Mutations in a minibinder against PqqA binding protein

The target was the PqqA binding protein from Acetobacteraceae.

Target sequence: MTPLTEQDSPGFTRGYRLQHDKVRDQWLIQAPERALIADPIAAIVLQLLDGKRSVASIIDELCSRFDAPRETIAHDVMALLSGLIEKRVLRL

Starting binder sequence: EPHNGLIAPINEVDPRNPAIREGDVLEGYAYFSSKRGPQKIPVVIKFEDGKYKARIADEGEIEEVDTLNEAFRKLREKVAERIAREDAAQ

Here is the predicted structure of the unmutated complex.
């Protein structure tokens, strides 16, 4: 397991994508044999992933959107992304 | 907007039919910063009798709401309240 750093640029593993089901108003991370339901707030973070932006850049943008210390946002984002990397939903 | 933490994607659902159905149980974790360091708190949402019933996994108090997004919002609120209480106890 490789620890995530703010300099990394994670993206969705091949075949995974974030989708919004407008009929049910729910966010899904979807692949052919797997789907996960996402909290709308987590979906905001996941919408910023493109495999090119660093985590630091994503956190900085979230700081402009949310009223919280950078340390708080960084910790929460890093925990979310690390967990999804562990599940192989995201990749480095 | 206030930021009170993130709930990780809660559970795997059927990718061909991801609708939440009567009796489904969604389990996940709330990731919150605290004065005591990072917290990872298990949470549960059950869809029963046409309602979403949300709770922190080790607590008995249930928030009953009409939509999944409201259930997530209530969970973030409940976890934030617990974190604040635990931080004040330190």
């Amino acid at each position: 397991m490789t620890p995530l750093t703010e300099q990394d640029s994670p993206g969705f593993t091949r075949g995974y994508r974030l989708q919004h089901d407008k009929v049910r108003d729910q966010w899904l991370i979807q692949a052919p044999e797997r789907a996960l339901i996402a909290d709308p707030i987590a979906a905001i973070v996941l919408q910023l992933l493109d495999g090119k932006r660093s985590v630091a850049s994503i956190i900085d943008e979230l700081c402009s959107r949310f009223d919280a210390p950078r340390e708080t946002i960084a910790h929460d984002v890093m925990a979310l992304l690390s967990g999804l990397i562990e599940k192989r939903v995201l990749r480095l | 907007e206030p930021h009170n933490g993130l709930i990780a994607p809660i559970n795997e659902v059927d990718p061909r039919n991801p609708a939440i159905r009567e009796g489904d149980v969604l389990e996940g974790y709330a990731y919150f910063s605290s004065k005591r360091g990072p917290q990872k708190i298990p949470v549960v949402i059950k869809f029963e009798d046409g309602k979403y019933k949300a709770r922190i996994a080790d607590e008995g108090e249930i928030e009953e709401v009409d939509t999944l997004n409201e259930a997530f919002r209530k969970l973030r609120e409940k976890v934030a309240e617990r974190i604040a209480r635990e931080d004040a106890a330190q």

Every structure and every change in binding described here was predicted, not measured.

The first candidate, A8M+D24S+P38L, was expected to be a much weaker binder than its parent, the starting design. On the binder's first strand, Met8 lay against target Leu80, which alanine had only grazed. On the third strand, Leu38 kept the proline's contact with target His75 and added Ala79, while position 24 stayed off the interface. Binder Pro15 lost a backbone hydrogen bond to target Gln30, but the contacts did not clearly explain so large a setback.

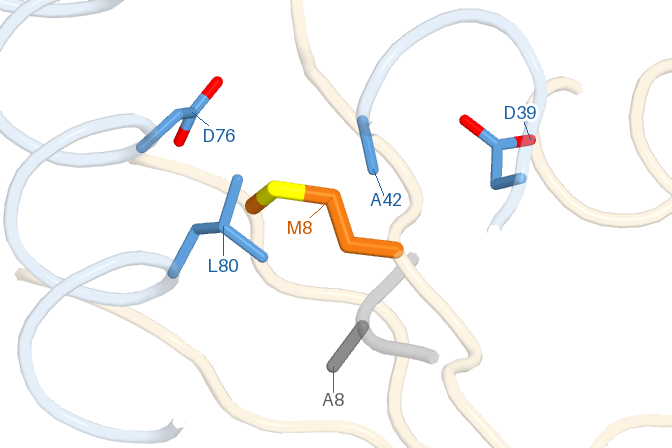
A8M is shown with the old side chain in gray, the new one in orange, and target Asp39, Ala42, Asp76 and Leu80 in blue. These views use one predicted model apiece and draw its polar contacts as dashes; the discussion ignores those that don't recur across predictions.

H3F, in the binder's N-terminal loop, was predicted to be harmless but no help, and was not kept. Histidine had hydrogen-bonded to target Asp76 and touched Phe66 and Ile73. Phenylalanine gave up that bond and reached further hydrophobic target residues, Ile41, Val45, Leu62 and Val77, while binder Asn11 lost its backbone bond to target Ile37. The new packing may have just offset the lost hydrogen bonds.

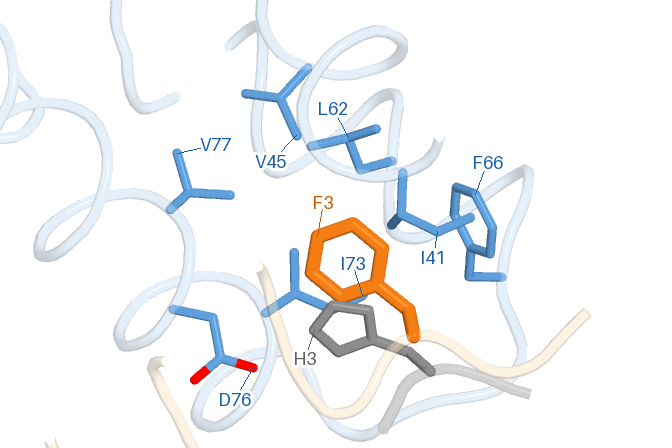
H3F is shown among target Ile41, Val45, Leu62, Phe66, Ile73, Asp76 and Val77.

L6T+E12A+P15E+Q39P was far inferior by the score, and the binder could not be placed reliably on the target. In the parent, Leu6 had rested on target Ile41, Val45, Val77 and Leu80, Glu12 had formed a salt bridge with target Arg34, and Pro15 had lain against target Glu33. Binder Gln39 had made no lasting contact, though proline there could have disturbed its strand. No single mutation could be blamed.

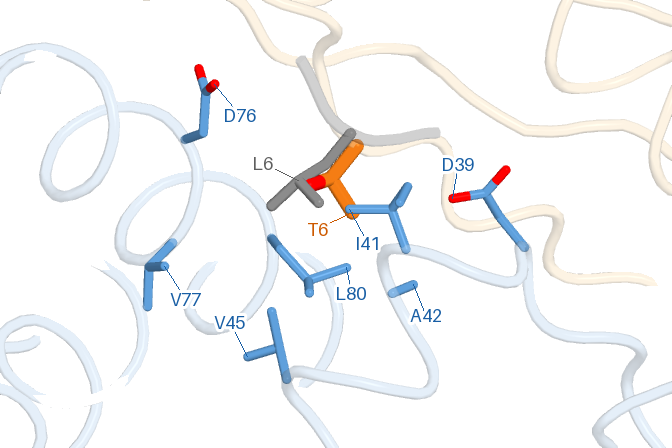
L6T is shown near target Ile41, Val45, Val77 and Leu80.

E12K+I20L+F72M was predicted to be very harmful and gave no dependable binding geometry. Lys12 put a positive charge where glutamate had paired with target Arg34. The other mutations altered binder Ile20 and Phe72, which had both covered target Ile37. Repulsion and poorer packing were both plausible causes.

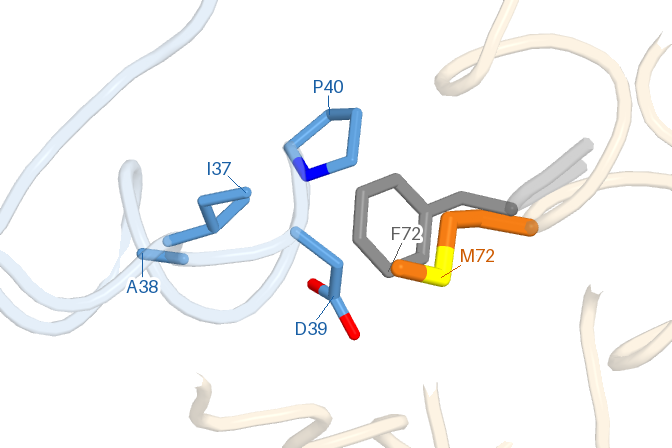
F72M is shown beside target Ile37, Ala38, Asp39 and Pro40.

With H3N+G5S+I20F+R76V, the design was expected to be a far weaker binder, and its position became uncertain. Valine could not reproduce the salt bridge from Arg76, on the binder's helix, to target Asp39. The side chains that had met target Asp76 and Ile37 also changed, as did a flexible loop glycine, so the cause remained unresolved.

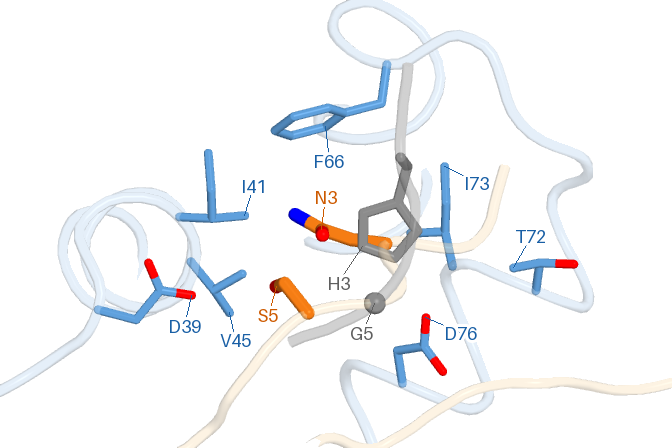
H3N and G5S are overlaid on the parent's pose, near target Ile41, Phe66, Ile73 and Asp76.

P2A+V13I+L68F was much inferior to the parent by the score, with no well-defined complex. Binder Pro2 had hardly met the target, but Val13 and Leu68 had both pressed on target Ile37, and the Val13 backbone had bonded to target Ala35. Enlarging both side chains may have crowded this patch.

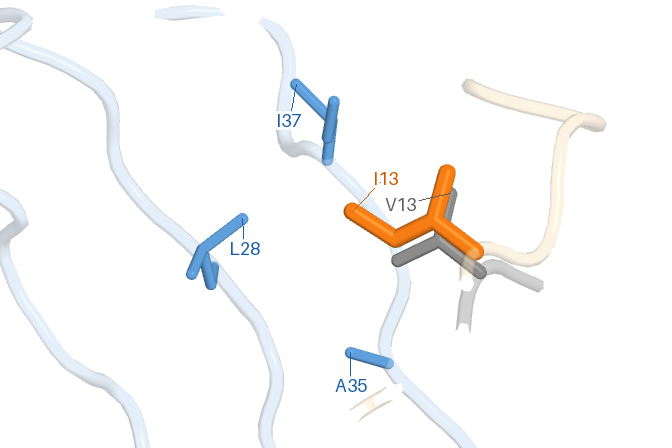
V13I is shown with target Leu28, Ala35 and Ile37.

E1D+E12K+F72E was predicted to be severely harmful and likewise left the binding mode unsettled. Binder Glu1 had bonded to target Asp67 through its backbone, which aspartate could in principle also do. The likelier problems were like charges, with Lys12 introduced near target Arg34 and Glu72 near target Asp39, and the loss of the aromatic ring.

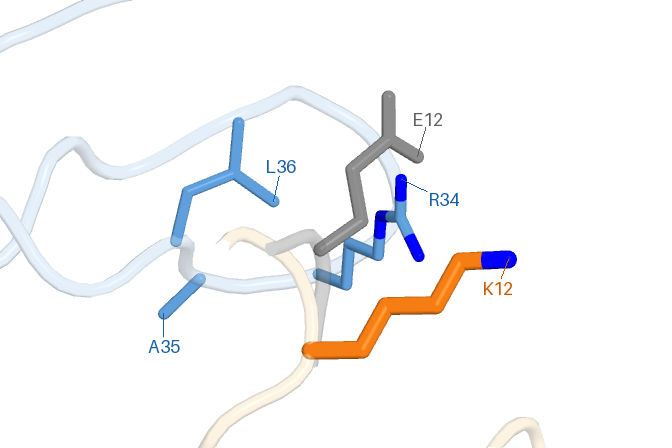
E12K is shown beside target Arg34, Ala35 and Leu36.

The candidate E1Y+L6R+P9K+P38T was expected to be a much weaker binder, and no convincing complex emerged. Binder Leu6 had occupied a largely nonpolar patch between target helices, and Pro9 had nestled against target Ile29, Leu36, Ala38 and Leu84. Burying charges at such sites is usually costly, although the other two mutations may have contributed.

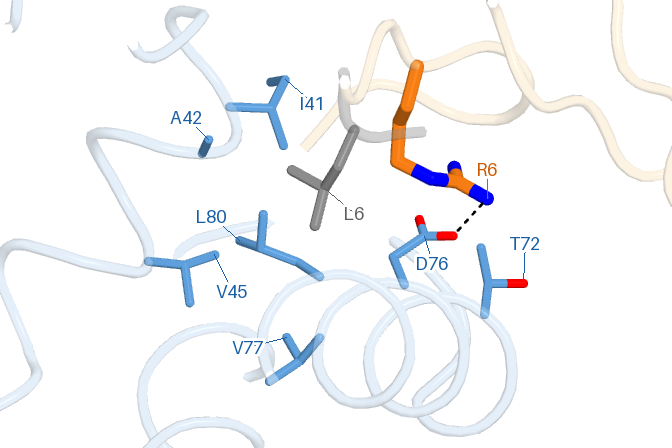
L6R is shown among target Ile41, Val45, Asp76, Val77 and Leu80.

N69M, on the binder's helix, was predicted to be harmful. Asparagine had hydrogen-bonded to both the backbone and the side chain of target Asp25. Methionine still touched Asp25 and Pro40 but could not donate those bonds, which suggested that this site favored a polar partner.

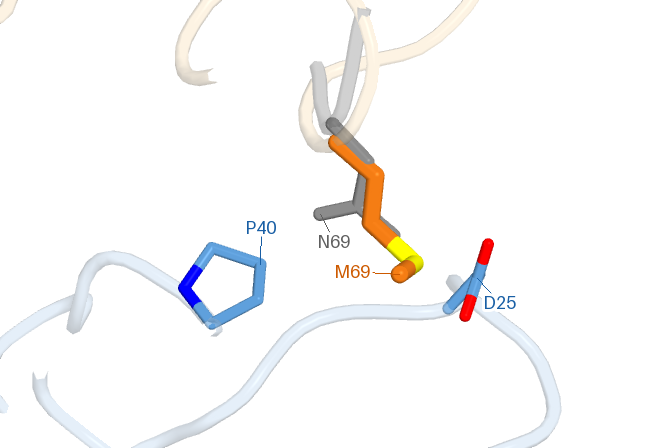
N69M is shown with target Asp25 and Pro40.

By the score, F72K was far inferior to the parent, which was still the starting design. The phenyl ring had lain across target Ile37, Ala38, Asp39 and Pro40, and this mutation alone left the binder without a reliable placement. Despite the nearby aspartate, the site appeared to need a hydrophobic surface more than a complementary charge.

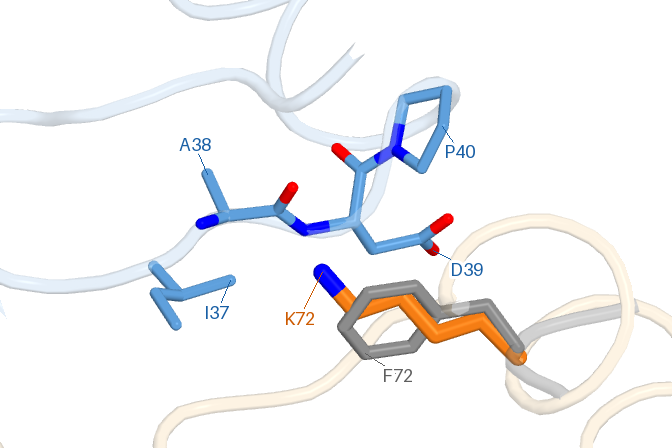
F72K is overlaid on the parent's pose, beside target Ile37, Ala38, Asp39 and Pro40.

D24S alone was predicted to be helpful, and this candidate became the parent. Neither aspartate nor serine at this second-strand position made a persistent contact with the target, and binder Asn11 lost its backbone bond to target Ile37. The contacts did not explain the gain.

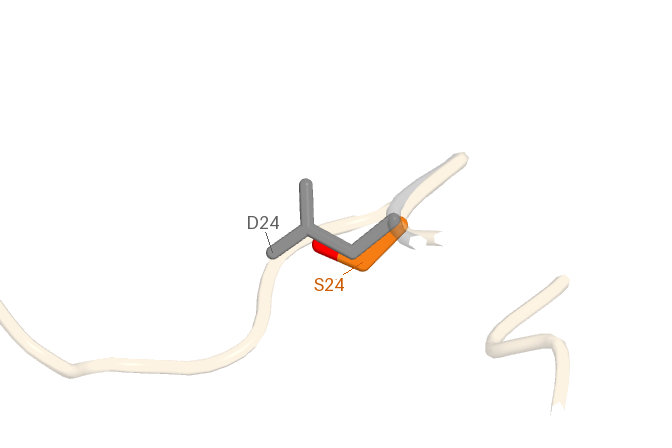
D24S is shown with no target residue close enough to be drawn.

Adding A8M to the new parent was predicted to be very harmful. Alanine had only brushed target Leu80, and with methionine no trustworthy complex was obtained. The longer side chain may have fitted poorly with the binder seated as it was, which would also agree with the first candidate.

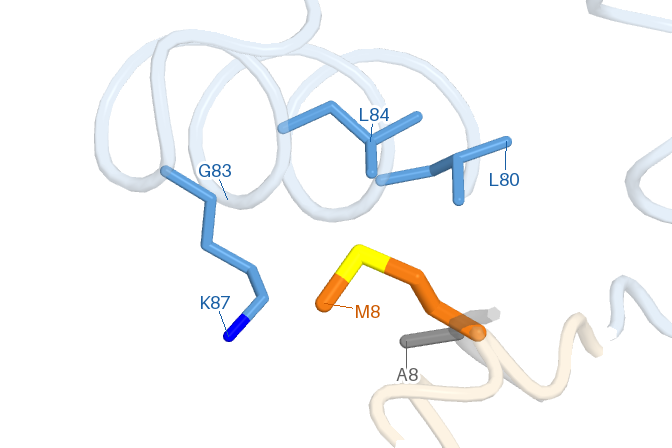
A8M is shown near target Leu80, Gly83, Leu84 and Lys87.

E12Y+V13M+L26M was about level with the parent by the score and was not adopted. Tyr12 gave up the salt bridge to target Arg34, but took over the backbone bond to Ala35 and the contact with Ile37 that binder Val13 had supplied. Binder positions 13, 20 and 26 largely withdrew from Ile37. Tyrosine seemed to compensate, so the salt bridge was dispensable in this combination.

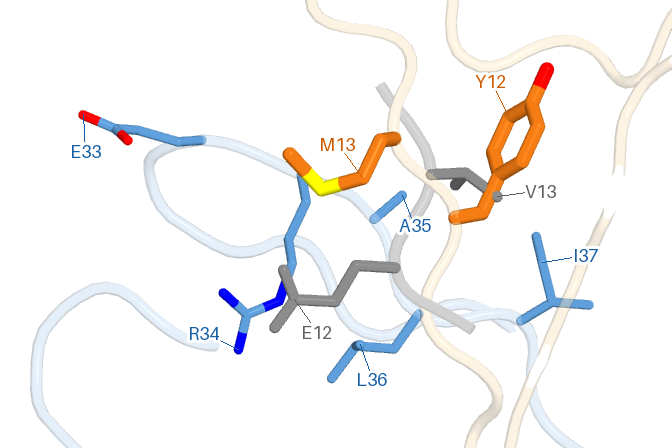
E12Y and V13M are shown along target Glu33, Arg34, Ala35, Leu36 and Ile37.

A8M+N11F+K46V was expected to be a far stronger binder and became the parent. The binder shifted on the target, and Met8 now packed among target Ile41, Ala42, Asp76 and Leu80. Binder Leu6 moved from target Val77 and Leu80 to Phe66 and gained a backbone bond to Asp76. Binder Phe11 and Pro9 formed backbone-to-backbone hydrogen bonds with target Ile37 and Asp39, respectively, while position 46 remained out of contact. Since A8M alone had been predicted to harm the same parent, the gain required one or both of its companions, perhaps because they favored a seating that accommodated methionine and extended the strand pairing.

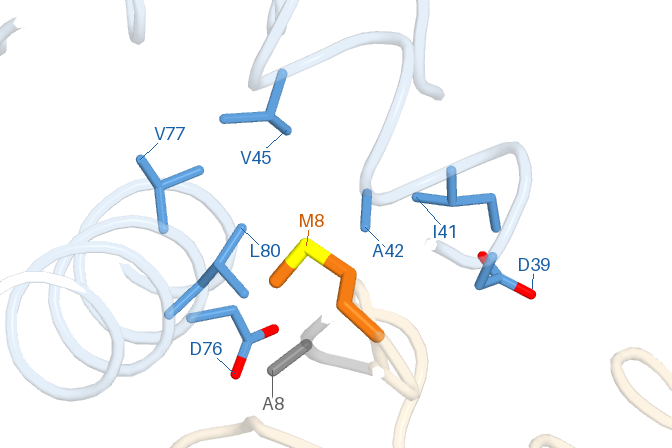
A8M is shown with the old binder laid onto the new pose, among target Ile41, Ala42, Asp76 and Leu80.

N69R was predicted to be harmless, without benefit, and the parent was retained. Arginine replaced the hydrogen bond to target Asp25 with a salt bridge and also touched Pro40. Unlike the methionine tried on an earlier parent, it preserved a polar interaction with the aspartate, which may explain the tolerance.

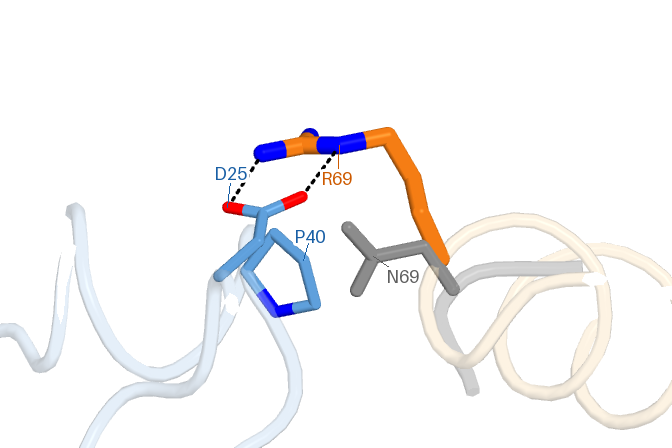
N69R is shown with target Asp25 and Pro40.

P9F+P38L+K40E+V65A was superior by the score and was carried forward. Phe9 kept the backbone pairing with target Asp39 and added another hydrogen bond to it, plausibly through the amide hydrogen that proline lacks. Leu38 spread from target Ala79 onto His75 and Met78. Binder Lys40 had barely reached target Glu86, whereas Glu40 formed a salt bridge with Lys87. That target lysine also gained contacts with binder Tyr29 and Tyr31 and lost its bridge to Glu12. Position 65 stayed off the interface, and the credit could not be divided among the mutations.

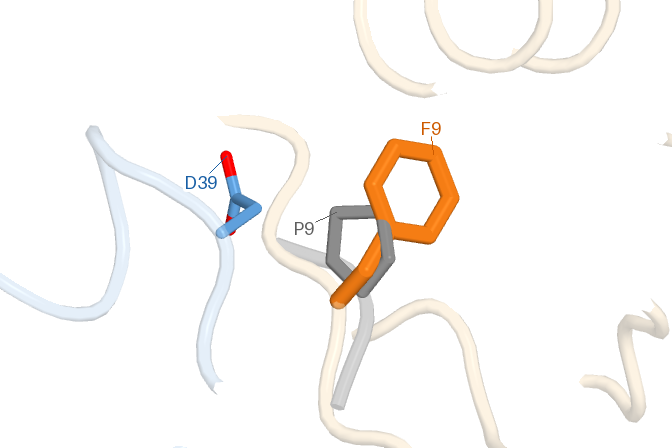
P9F is shown beside target Asp39.

F72L was expected to bind about as well as the parent and was not kept. Leucine held the contact with target Asp39 but not with Pro40, which binder Asn69 now touched. Set against the earlier lysine, this suggested that hydrophobic character mattered more here than aromaticity, although the parents differed.

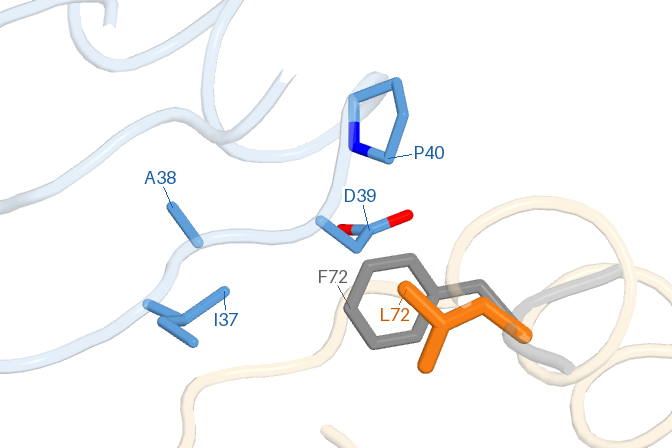
F72L is shown with target Ile37, Ala38, Asp39 and Pro40.

The best design overall carried A8M+P9F+N11F+D24S+P38L+K40E+K46V+V65A. It was expected to be a far stronger binder than the starting design, and its interface was modelled with confidence.

Final binder sequence: EPHNGLIMFIFEVDPRNPAIREGSVLEGYAYFSSKRGLQEIPVVIVFEDGKYKARIADEGEIEEADTLNEAFRKLREKVAERIAREDAAQ

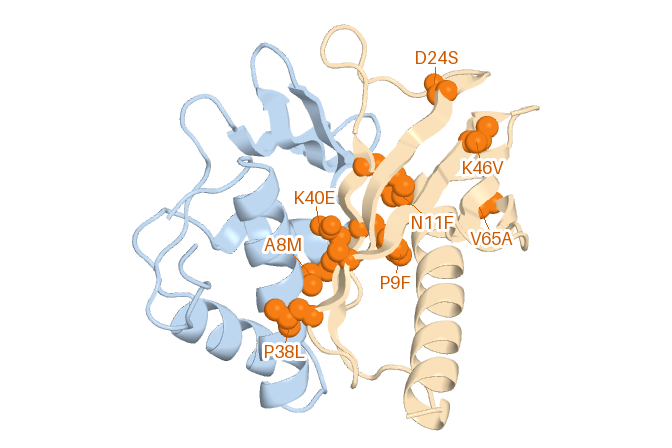
The whole final complex is shown with the target in pale blue, the binder in pale orange, and the side chains that differ from the start as orange spheres.

For this target, the predictions favored backbone pairing from binder positions 9, 11 and 13 to target Asp39, Ile37 and Ala35, flanked by hydrophobic side chains. Binder Leu6, Met8 and Ile10 covered the surface around target Ile41, Leu80 and Leu84, while binder Val13, Ile20 and Leu68 surrounded target Ile37. Binder Tyr31 and Leu38 lay on the helix bearing target Ala79, and position 72 accepted phenylalanine or leucine. Around this core, the favored design paired binder Glu12, Glu40 and Arg76 with target Arg34, Lys87 and Asp39, and hydrogen-bonded His3 and Ser33 to target Asp76. A hydrogen-bond donor seemed to suit binder position 69, and serine was preferred to aspartate at 24 for no evident reason.

The predictions argued against lysine at binder position 72, methionine at 69, and methionine at 8 without its accompanying mutations. With less certainty, because these were seen only in combinations, they also disfavored polar or charged residues at 6, lysine at 9 or 12, glutamate at 72, loss of Arg76, and enlarging positions 13 and 68 together.